# Minibinder variants against a bacterial GAF domain-containing protein

The target is a GAF domain-containing protein from bacteria.

Target sequence: MYPSTSKEPEILYPYIEQEMKKLLAEETDWIANAANAASTLGFLLHDLNWAGFYLLKDEELVLGPFWGKPAVTRIALGKGVCGDAASARKTIVVEDVHQYPGHIACDLFSNSEIVIPLIKDDRLIGVLDIDSPEIGRFKEVDQLALEKIAALIVDFVNFPL

Starting binder sequence: DDDDADDGGDSYASQMLREHKAHTRRKVREILARGGPDAEAEAAELRAHARARRAVYRDNYRHNPAVKRLYDRRGR

A model of the two together, with the target as the first chain:
Amino acid sequence: MYPSTSKEPEILYPYIEQEMKKLLAEETDWIANAANAASTLGFLLHDLNWAGFYLLKDEELVLGPFWGKPAVTRIALGKGVCGDAASARKTIVVEDVHQYPGHIACDLFSNSEIVIPLIKDDRLIGVLDIDSPEIGRFKEVDQLALEKIAALIVDFVNFPL
Amino acid sequence: DDDDADDGGDSYASQMLREHKAHTRRKVREILARGGPDAEAEAAELRAHARARRAVYRDNYRHNPAVKRLYDRRGR
Repeated sequence: MYPSTSKEPEILYPYIEQEMKKLLAEETDWIANAANAASTLGFLLHDLNWAGFYLLKDEELVLGPFWGKPAVTRIALGKGVCGDAASARKTIVVEDVHQYPGHIACDLFSNSEIVIPLIKDDRLIGVLDIDSPEIGRFKEVDQLALEKIAALIVDFVNFPL
Repeated sequence: DDDDADDGGDSYASQMLREHKAHTRRKVREILARGGPDAEAEAAELRAHARARRAVYRDNYRHNPAVKRLYDRRGR
């Protein structure tokens, strides 16, 4: 079985990390790199329906590059999962978005979500937001691996300040 | 058969709700076709969860300006 088709986190996530490094290192434009990062996550991770970025601008999150269906363009800090993760500067894993107070439902087919704050030099850049149509899609192993991938993305992508 | 009513509209939200209802019906049919001692309970739970999801989705339209423009967009 090829690593790219594996459902085993211990095989798939190291593969994604290697492919991400190769892809992002060859390009310097942040839009191109963020678009490819979102596409890579959407293409290689199983059971997703959205993966993308919201960037902090003027004290709110603004939609950046993404893979998936159209989404809301602006999210206030402290609103929805994305706004909460940004305000707390901590990853939030939502097992079932139906049970999350204040969830902003962009896609009716999304049932679980992980939002990871993007931080460089103690500065909040924005968030990485990933949705799945499966309840409970994101376990501790997924959180740890995706936090590593988010840190890698922060290192390689020249997000605007 | 007892799913929430279709408003018959052309908006993105109306189309999303119709697709979600159709998806729910397909999954229910698959569960019942597999059969087994838990099939009816599993189907009922899926229906209830799907109705609750659609209710939250409609509530966001009514009470959350951040998503209103998205829901009002005509489907494509």

All structures and binding outcomes here are computed predictions, untested by experiment.

## 1. H20F, Y57N, V67N

With H20F, Y57N and V67N together, predicted affinity is lower than for the starting baseline. The original residues span the binder's three helices: H20 lies against target L108 and F109, Y57 against L108, and V67 against V72. The mutant cannot be placed reliably, and no single change can be blamed.

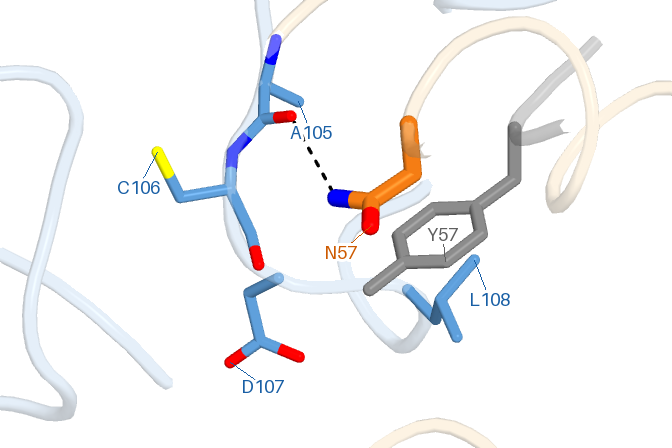
Y57N, with the old side chain in gray, the new in orange, and target A105, C106, D107 and L108 in blue. Each close-up shows one of several predicted models, with close polar atoms joined by dashes; the text follows the consensus of the predictions, so the two can differ.

## 2. R53E

R53E sends computed binding down. From helix 2, the arginine touches target V97, H98 and L108 and hydrogen-bonds to N111 and the backbone of L108 and S110. Glutamate cannot donate those bonds, though the mutant's structure is too uncertain to confirm a cause.

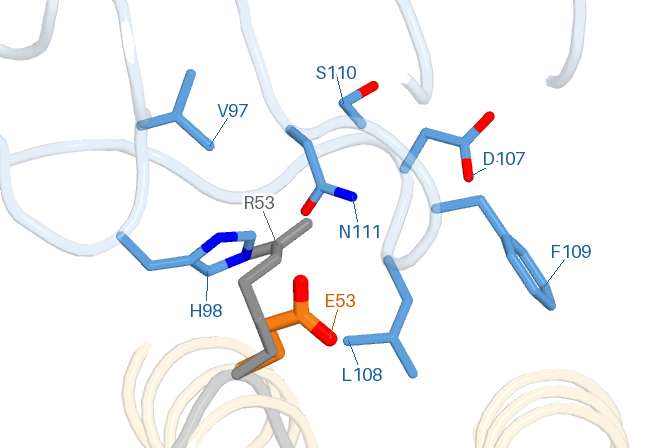
R53E beside target V97, H98, L108, S110 and N111.

## 3. E19I, H20M

Pairing E19I with H20M gives lower predicted affinity. Both original helix 1 residues rest on target F109, and H20 also meets L108. No dependable complex emerges, so a hydrophobic target patch does not necessarily reward more hydrophobic partners.

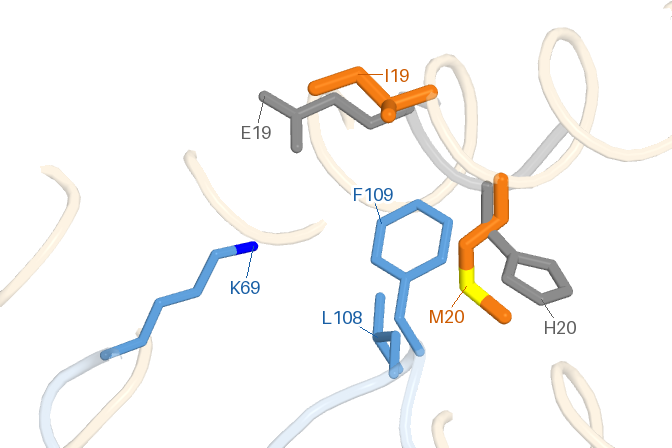
E19I and H20M with target K69, L108 and F109.

## 4. M16W

Computed binding goes down with M16W. The flexible helix 1 methionine fits against target L108 and F109. A rigid indole may be too bulky here, but the mutant's placement is unresolved.

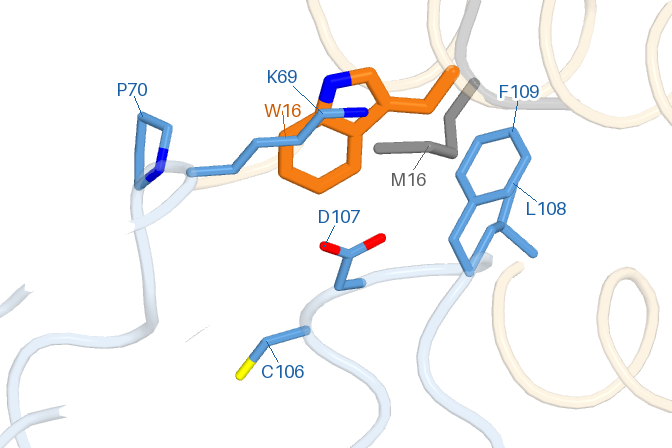
M16W near target D107, L108 and F109.

## 5. A52V

For A52V, predicted affinity is lower. The helix 2 alanine touches target H98, while the valine's contacts cannot be assigned. Its branching close to the backbone may crowd the site or weaken the helix.

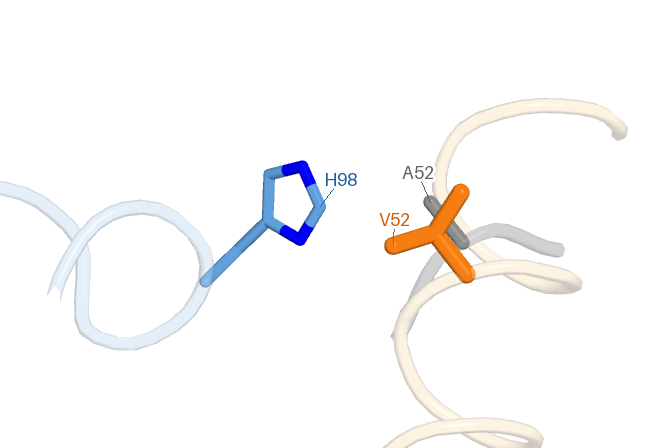
A52V next to target H98.

## 6. R53A

R53A sends computed binding up, and this mutant becomes the baseline. Alanine keeps only the contact with target H98, giving up the arginine's hydrogen bonds. Binder L17, A52 and V67 also lose contacts, but N60 now meets target A105 and hydrogen-bonds to its backbone. Removing the long side chain plausibly lets helix 2 settle into a better position.

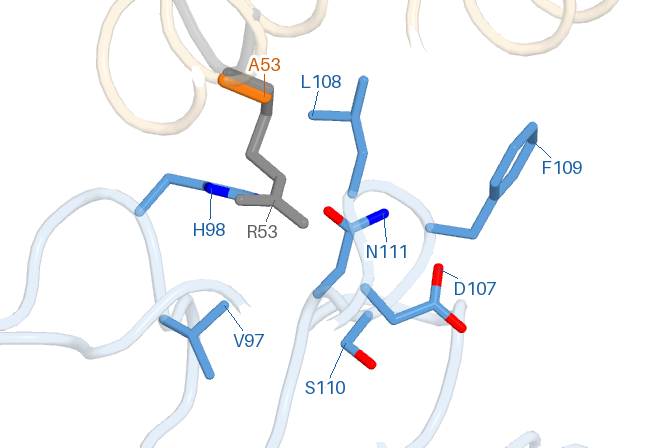
R53A beside target V97, H98, L108 and N111.

## 7. Y57I

Predicted affinity is far lower with Y57I. The helix 2 tyrosine covers target L108, and without it no trustworthy binding mode appears. Isoleucine probably lacks the reach and flat surface of a ring.

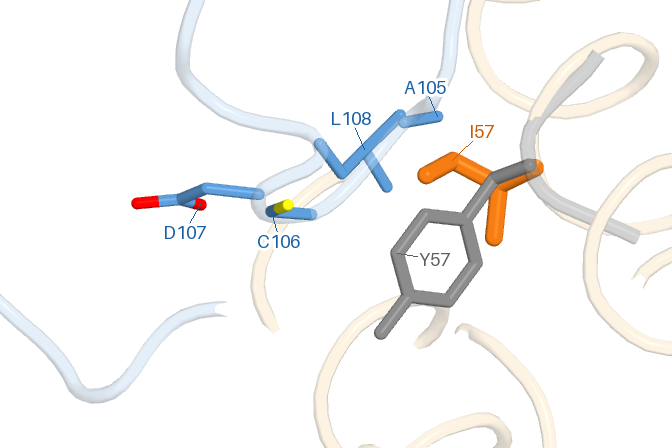
Y57I with target A105, C106, D107 and L108.

## 8. L70I

With L70I, computed binding goes down. The helix 3 leucine spans target P70, A71, V72 and C106, whereas isoleucine reaches only A71 and V72. Binder Y57 gains contact with target A105, but N60 loses its hydrogen bond there, suggesting that the altered shape also disturbs helix 2.

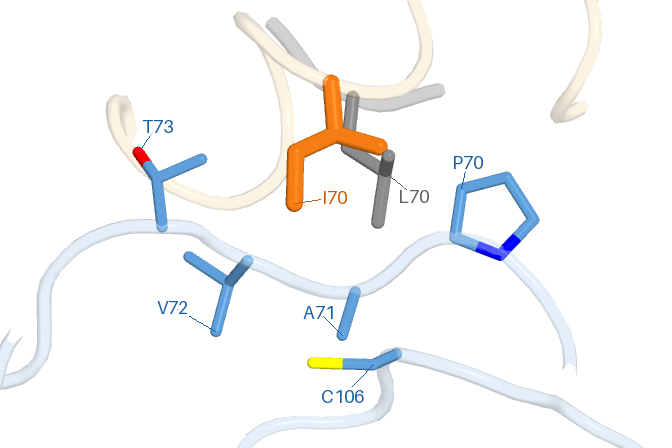
L70I among target P70, A71, V72 and C106.

## 9. A52R, Y57W, L70T

Combining A52R, Y57W and L70T gives higher predicted affinity, and all three enter the baseline. W57 keeps the contact with target L108, adds A105 and hydrogen-bonds to the C106 backbone. R52 only grazes target Q99, while T70 retains A71 and V72 but loses P70 and C106. Elsewhere, binder M16 and Y71 gain contacts with target D107, and N60 with I104. The individual contributions cannot be separated.

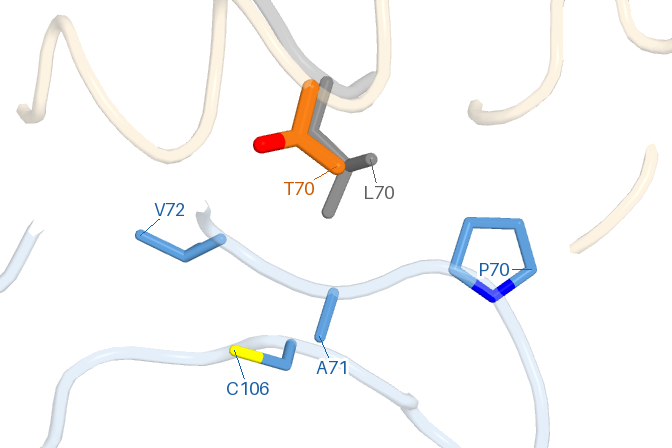
L70T among target P70, A71, V72 and C106.

## 10. W57F

W57F brings computed binding down. Phenylalanine still lies against target A105 and L108 but has no donor for the C106 backbone. That missing hydrogen bond, or the smaller ring, is a likely cause.

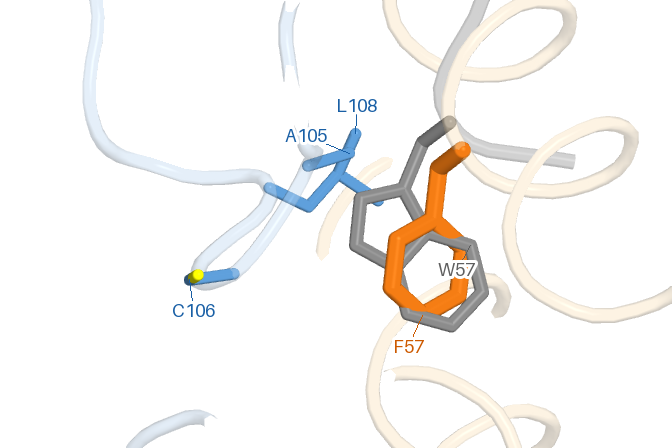
W57F facing target A105, C106 and L108.

## 11. W57Y, Y71L

Predicted affinity is higher with W57Y and Y71L, and both are carried forward. The restored Y57 touches target A105 and L108 without bonding to C106. On helix 3, L71 stays against target C106 but gives up the tyrosine's bonds to the C106 and D107 backbone.

Meanwhile, binder R52 forms a salt bridge with target D96 and leans on Q99, V56 reaches H98, and M16 leaves D107 and L108. Better seating of helix 2 may outweigh the lost hydrogen bonds, though neither change is tested alone.

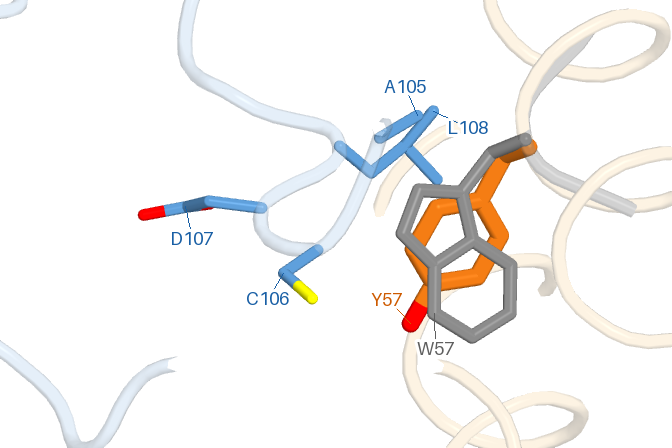
W57Y facing target A105, C106, D107 and L108.

## 12. H23D, A53E, N64S

Together, H23D, A53E and N64S drive computed binding sharply down. In the baseline, H23 on helix 1 meets target F109, A53 meets H98, and the loop residue N64 brushes I104. The mutant has no credible docked arrangement. Glutamate at 53 is a suspect, given mutant 2, but the other changes may contribute.

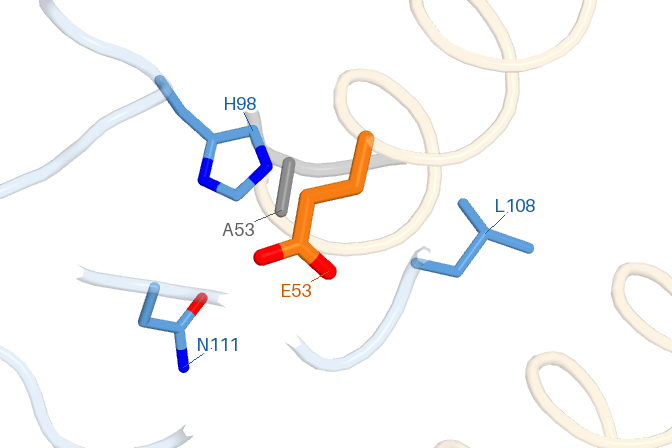
A53E near target H98, L108 and N111.

## 13. H20E

The H20E mutant has lower predicted affinity. Glutamate still touches target L108 and F109, but its charge probably suits these nonpolar side chains less well than histidine's ring. Although binder Y57 gains target D107, helix 2 loses the R52 salt bridge and the contacts of R54 with L108 and V56 with H98.

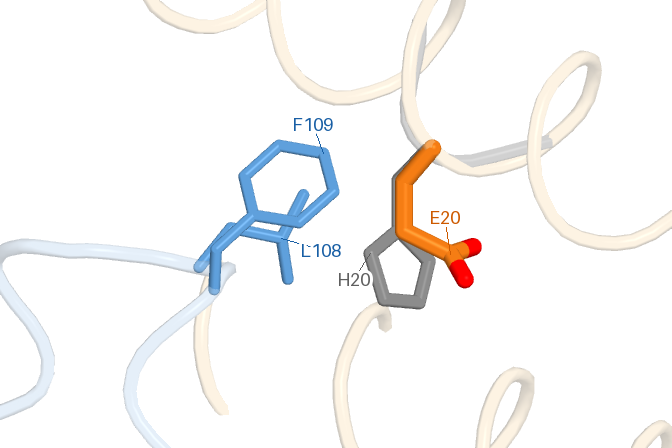
H20E against target L108 and F109.

## 14. N60I

Computed binding goes down after N60I. Asparagine hydrogen-bonds to the backbone of target H103 and A105 and nestles against I104 and A105. Isoleucine's side chain cannot make those bonds and only skims the loop. Binder V56 and Y57 also lose target H98 and A105, respectively, consistent with N60 anchoring helix 2.

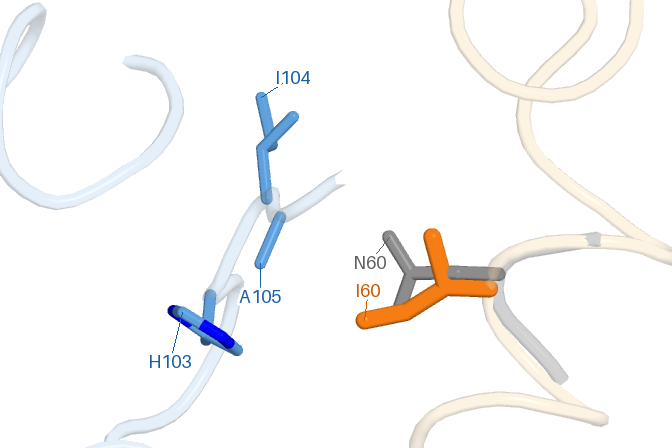
N60I alongside target H103, I104 and A105.

## 15. A53L, T70I

With A53L and T70I, predicted affinity is much lower. Baseline A53 sits against target H98, and T70 against A71 and V72, but the mutant's contacts are indeterminate. Crowding by leucine would fit the earlier preference for alanine at 53, although this pair does not isolate it.

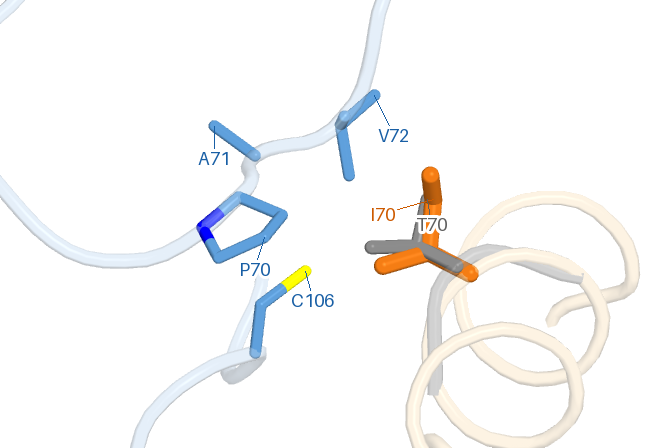
T70I near target P70, A71, V72 and C106.

## 16. R74L

R74L takes computed binding up and joins the baseline. The helix 3 arginine touches target P70 and hydrogen-bonds to the backbone of P70 and C106. Leucine keeps just the P70 packing, and binder T70 loses target V72. These losses do not explain the gain; perhaps a compact nonpolar side chain is less costly to hold against proline.

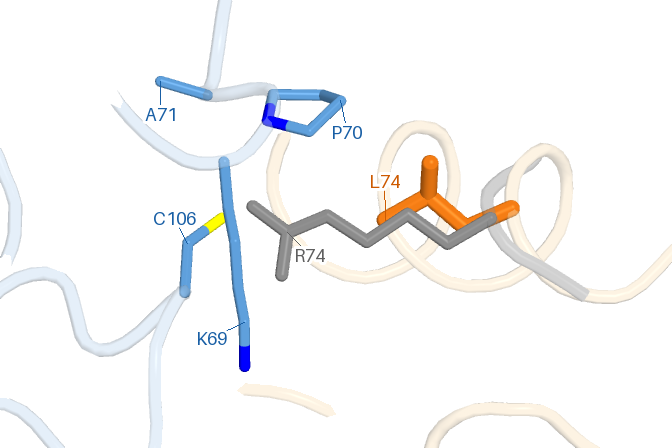
R74L beside target K69, P70, A71 and C106.

## 17. L71I

L71I leaves predicted affinity lower. Isoleucine meets target C106 more fully than leucine, which only brushes it in this baseline. However, binder N60 loses its bond to target H103 and its contact with I104, so the local gain may come at that anchor's expense.

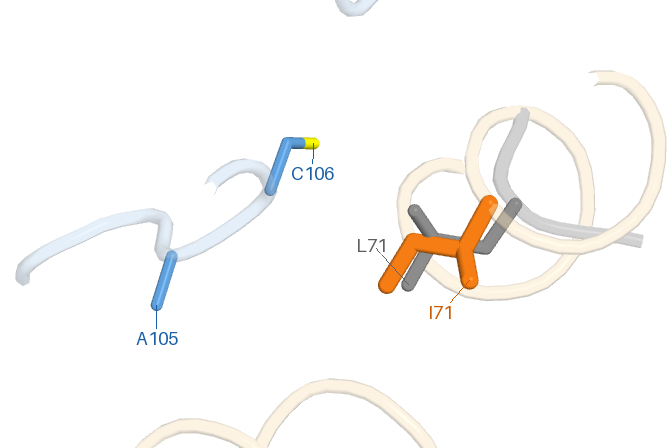
L71I next to target A105 and C106.

## 18. T70I

On its own, T70I leaves computed binding essentially unchanged, and the baseline keeps threonine. Isoleucine retains target A71 and trades C106 for V72, while binder R52 gains a bond to the target H98 backbone. This points to A53L as the main problem in mutant 15, although the baselines differ at position 74.

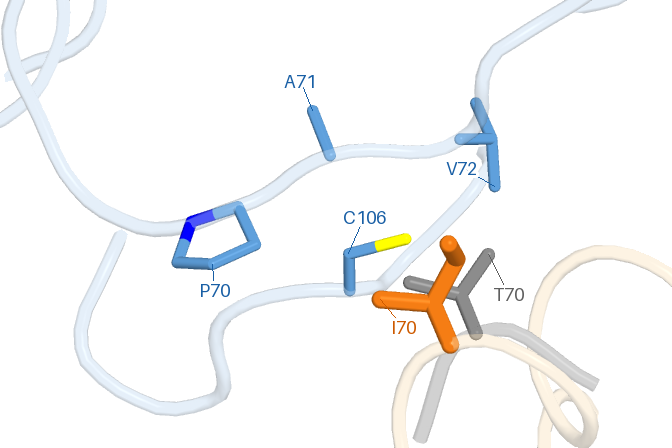
T70I among target P70, A71, V72 and C106.

## 19. R52T, N60V, V67F

Predicted affinity is far lower when R52T, N60V and V67F are combined. T52 loses the salt bridge to target D96 and scarcely reaches H98. V60 still touches target I104 and A105 but makes no backbone bonds. On helix 3, F67 spreads from target C106 onto A71 and V72, while binder T70 loses A71 and C106. The added packing, including binder H49 on H98 and V56 on A105, apparently cannot replace the polar anchors, though the changes are not separable.

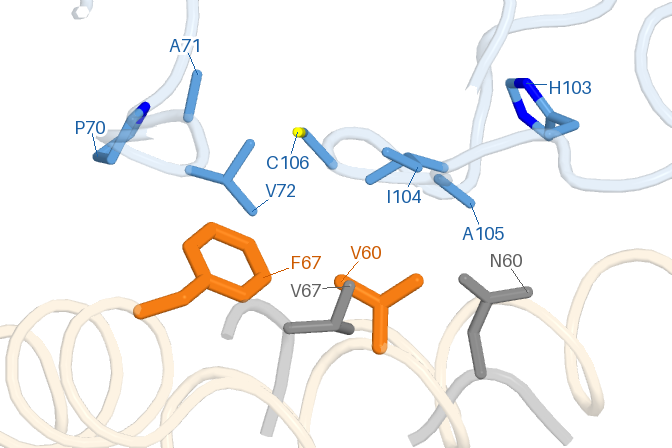
N60V and V67F with target A71, V72, H103, I104, A105 and C106.

## What the target wants from a binder

The best design is mutant 16, which carries A52R, R53A, L70T, Y71L and R74L. Its predicted affinity is far higher than the start's, and its interface is modelled with confidence.

Final binder sequence: DDDDADDGGDSYASQMLREHKAHTRRKVREILARGGPDAEAEAAELRAHARRARAVYRDNYRHNPAVKRTLDRLGR

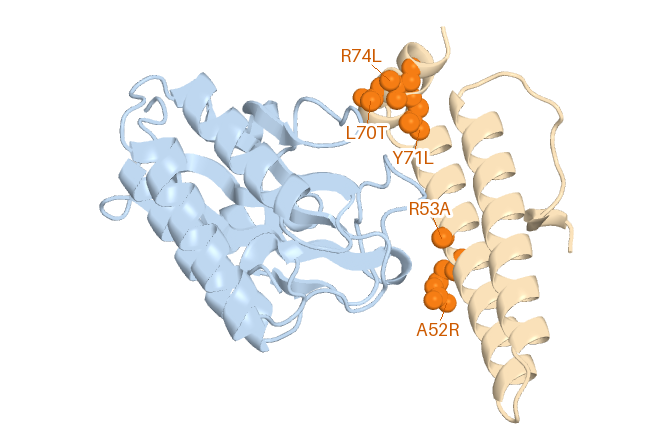
The final complex, with the target in pale blue, the binder in pale orange, and side chains that differ from the start as orange spheres.

The predictions favor a helix 2 with polar anchors: N60 bonded to the backbone of target H103 and A105, and H49 and R52 engaging target D96, although R52's benefit is never isolated. They also favor a small alanine at 53 against target H98 and an aromatic residue at 57 over L108, preferably tyrosine or tryptophan.

On helix 1, the favored design keeps H20 and H23 against the target's L108 and F109 patch. On helix 3, leucine is preferred to arginine at 74, beside target P70, and to isoleucine at 71, while threonine and isoleucine fare alike at 70.

The predictions disfavor glutamate at binder positions 20 and 53, tryptophan at 16, valine at 52, isoleucine at 57, nonpolar replacements for N60 and probably any bulk at 53. Hydrogen bonds alone are a poor guide: computed binding goes up when those of R53 or R74 are removed, and down when those of N60 are.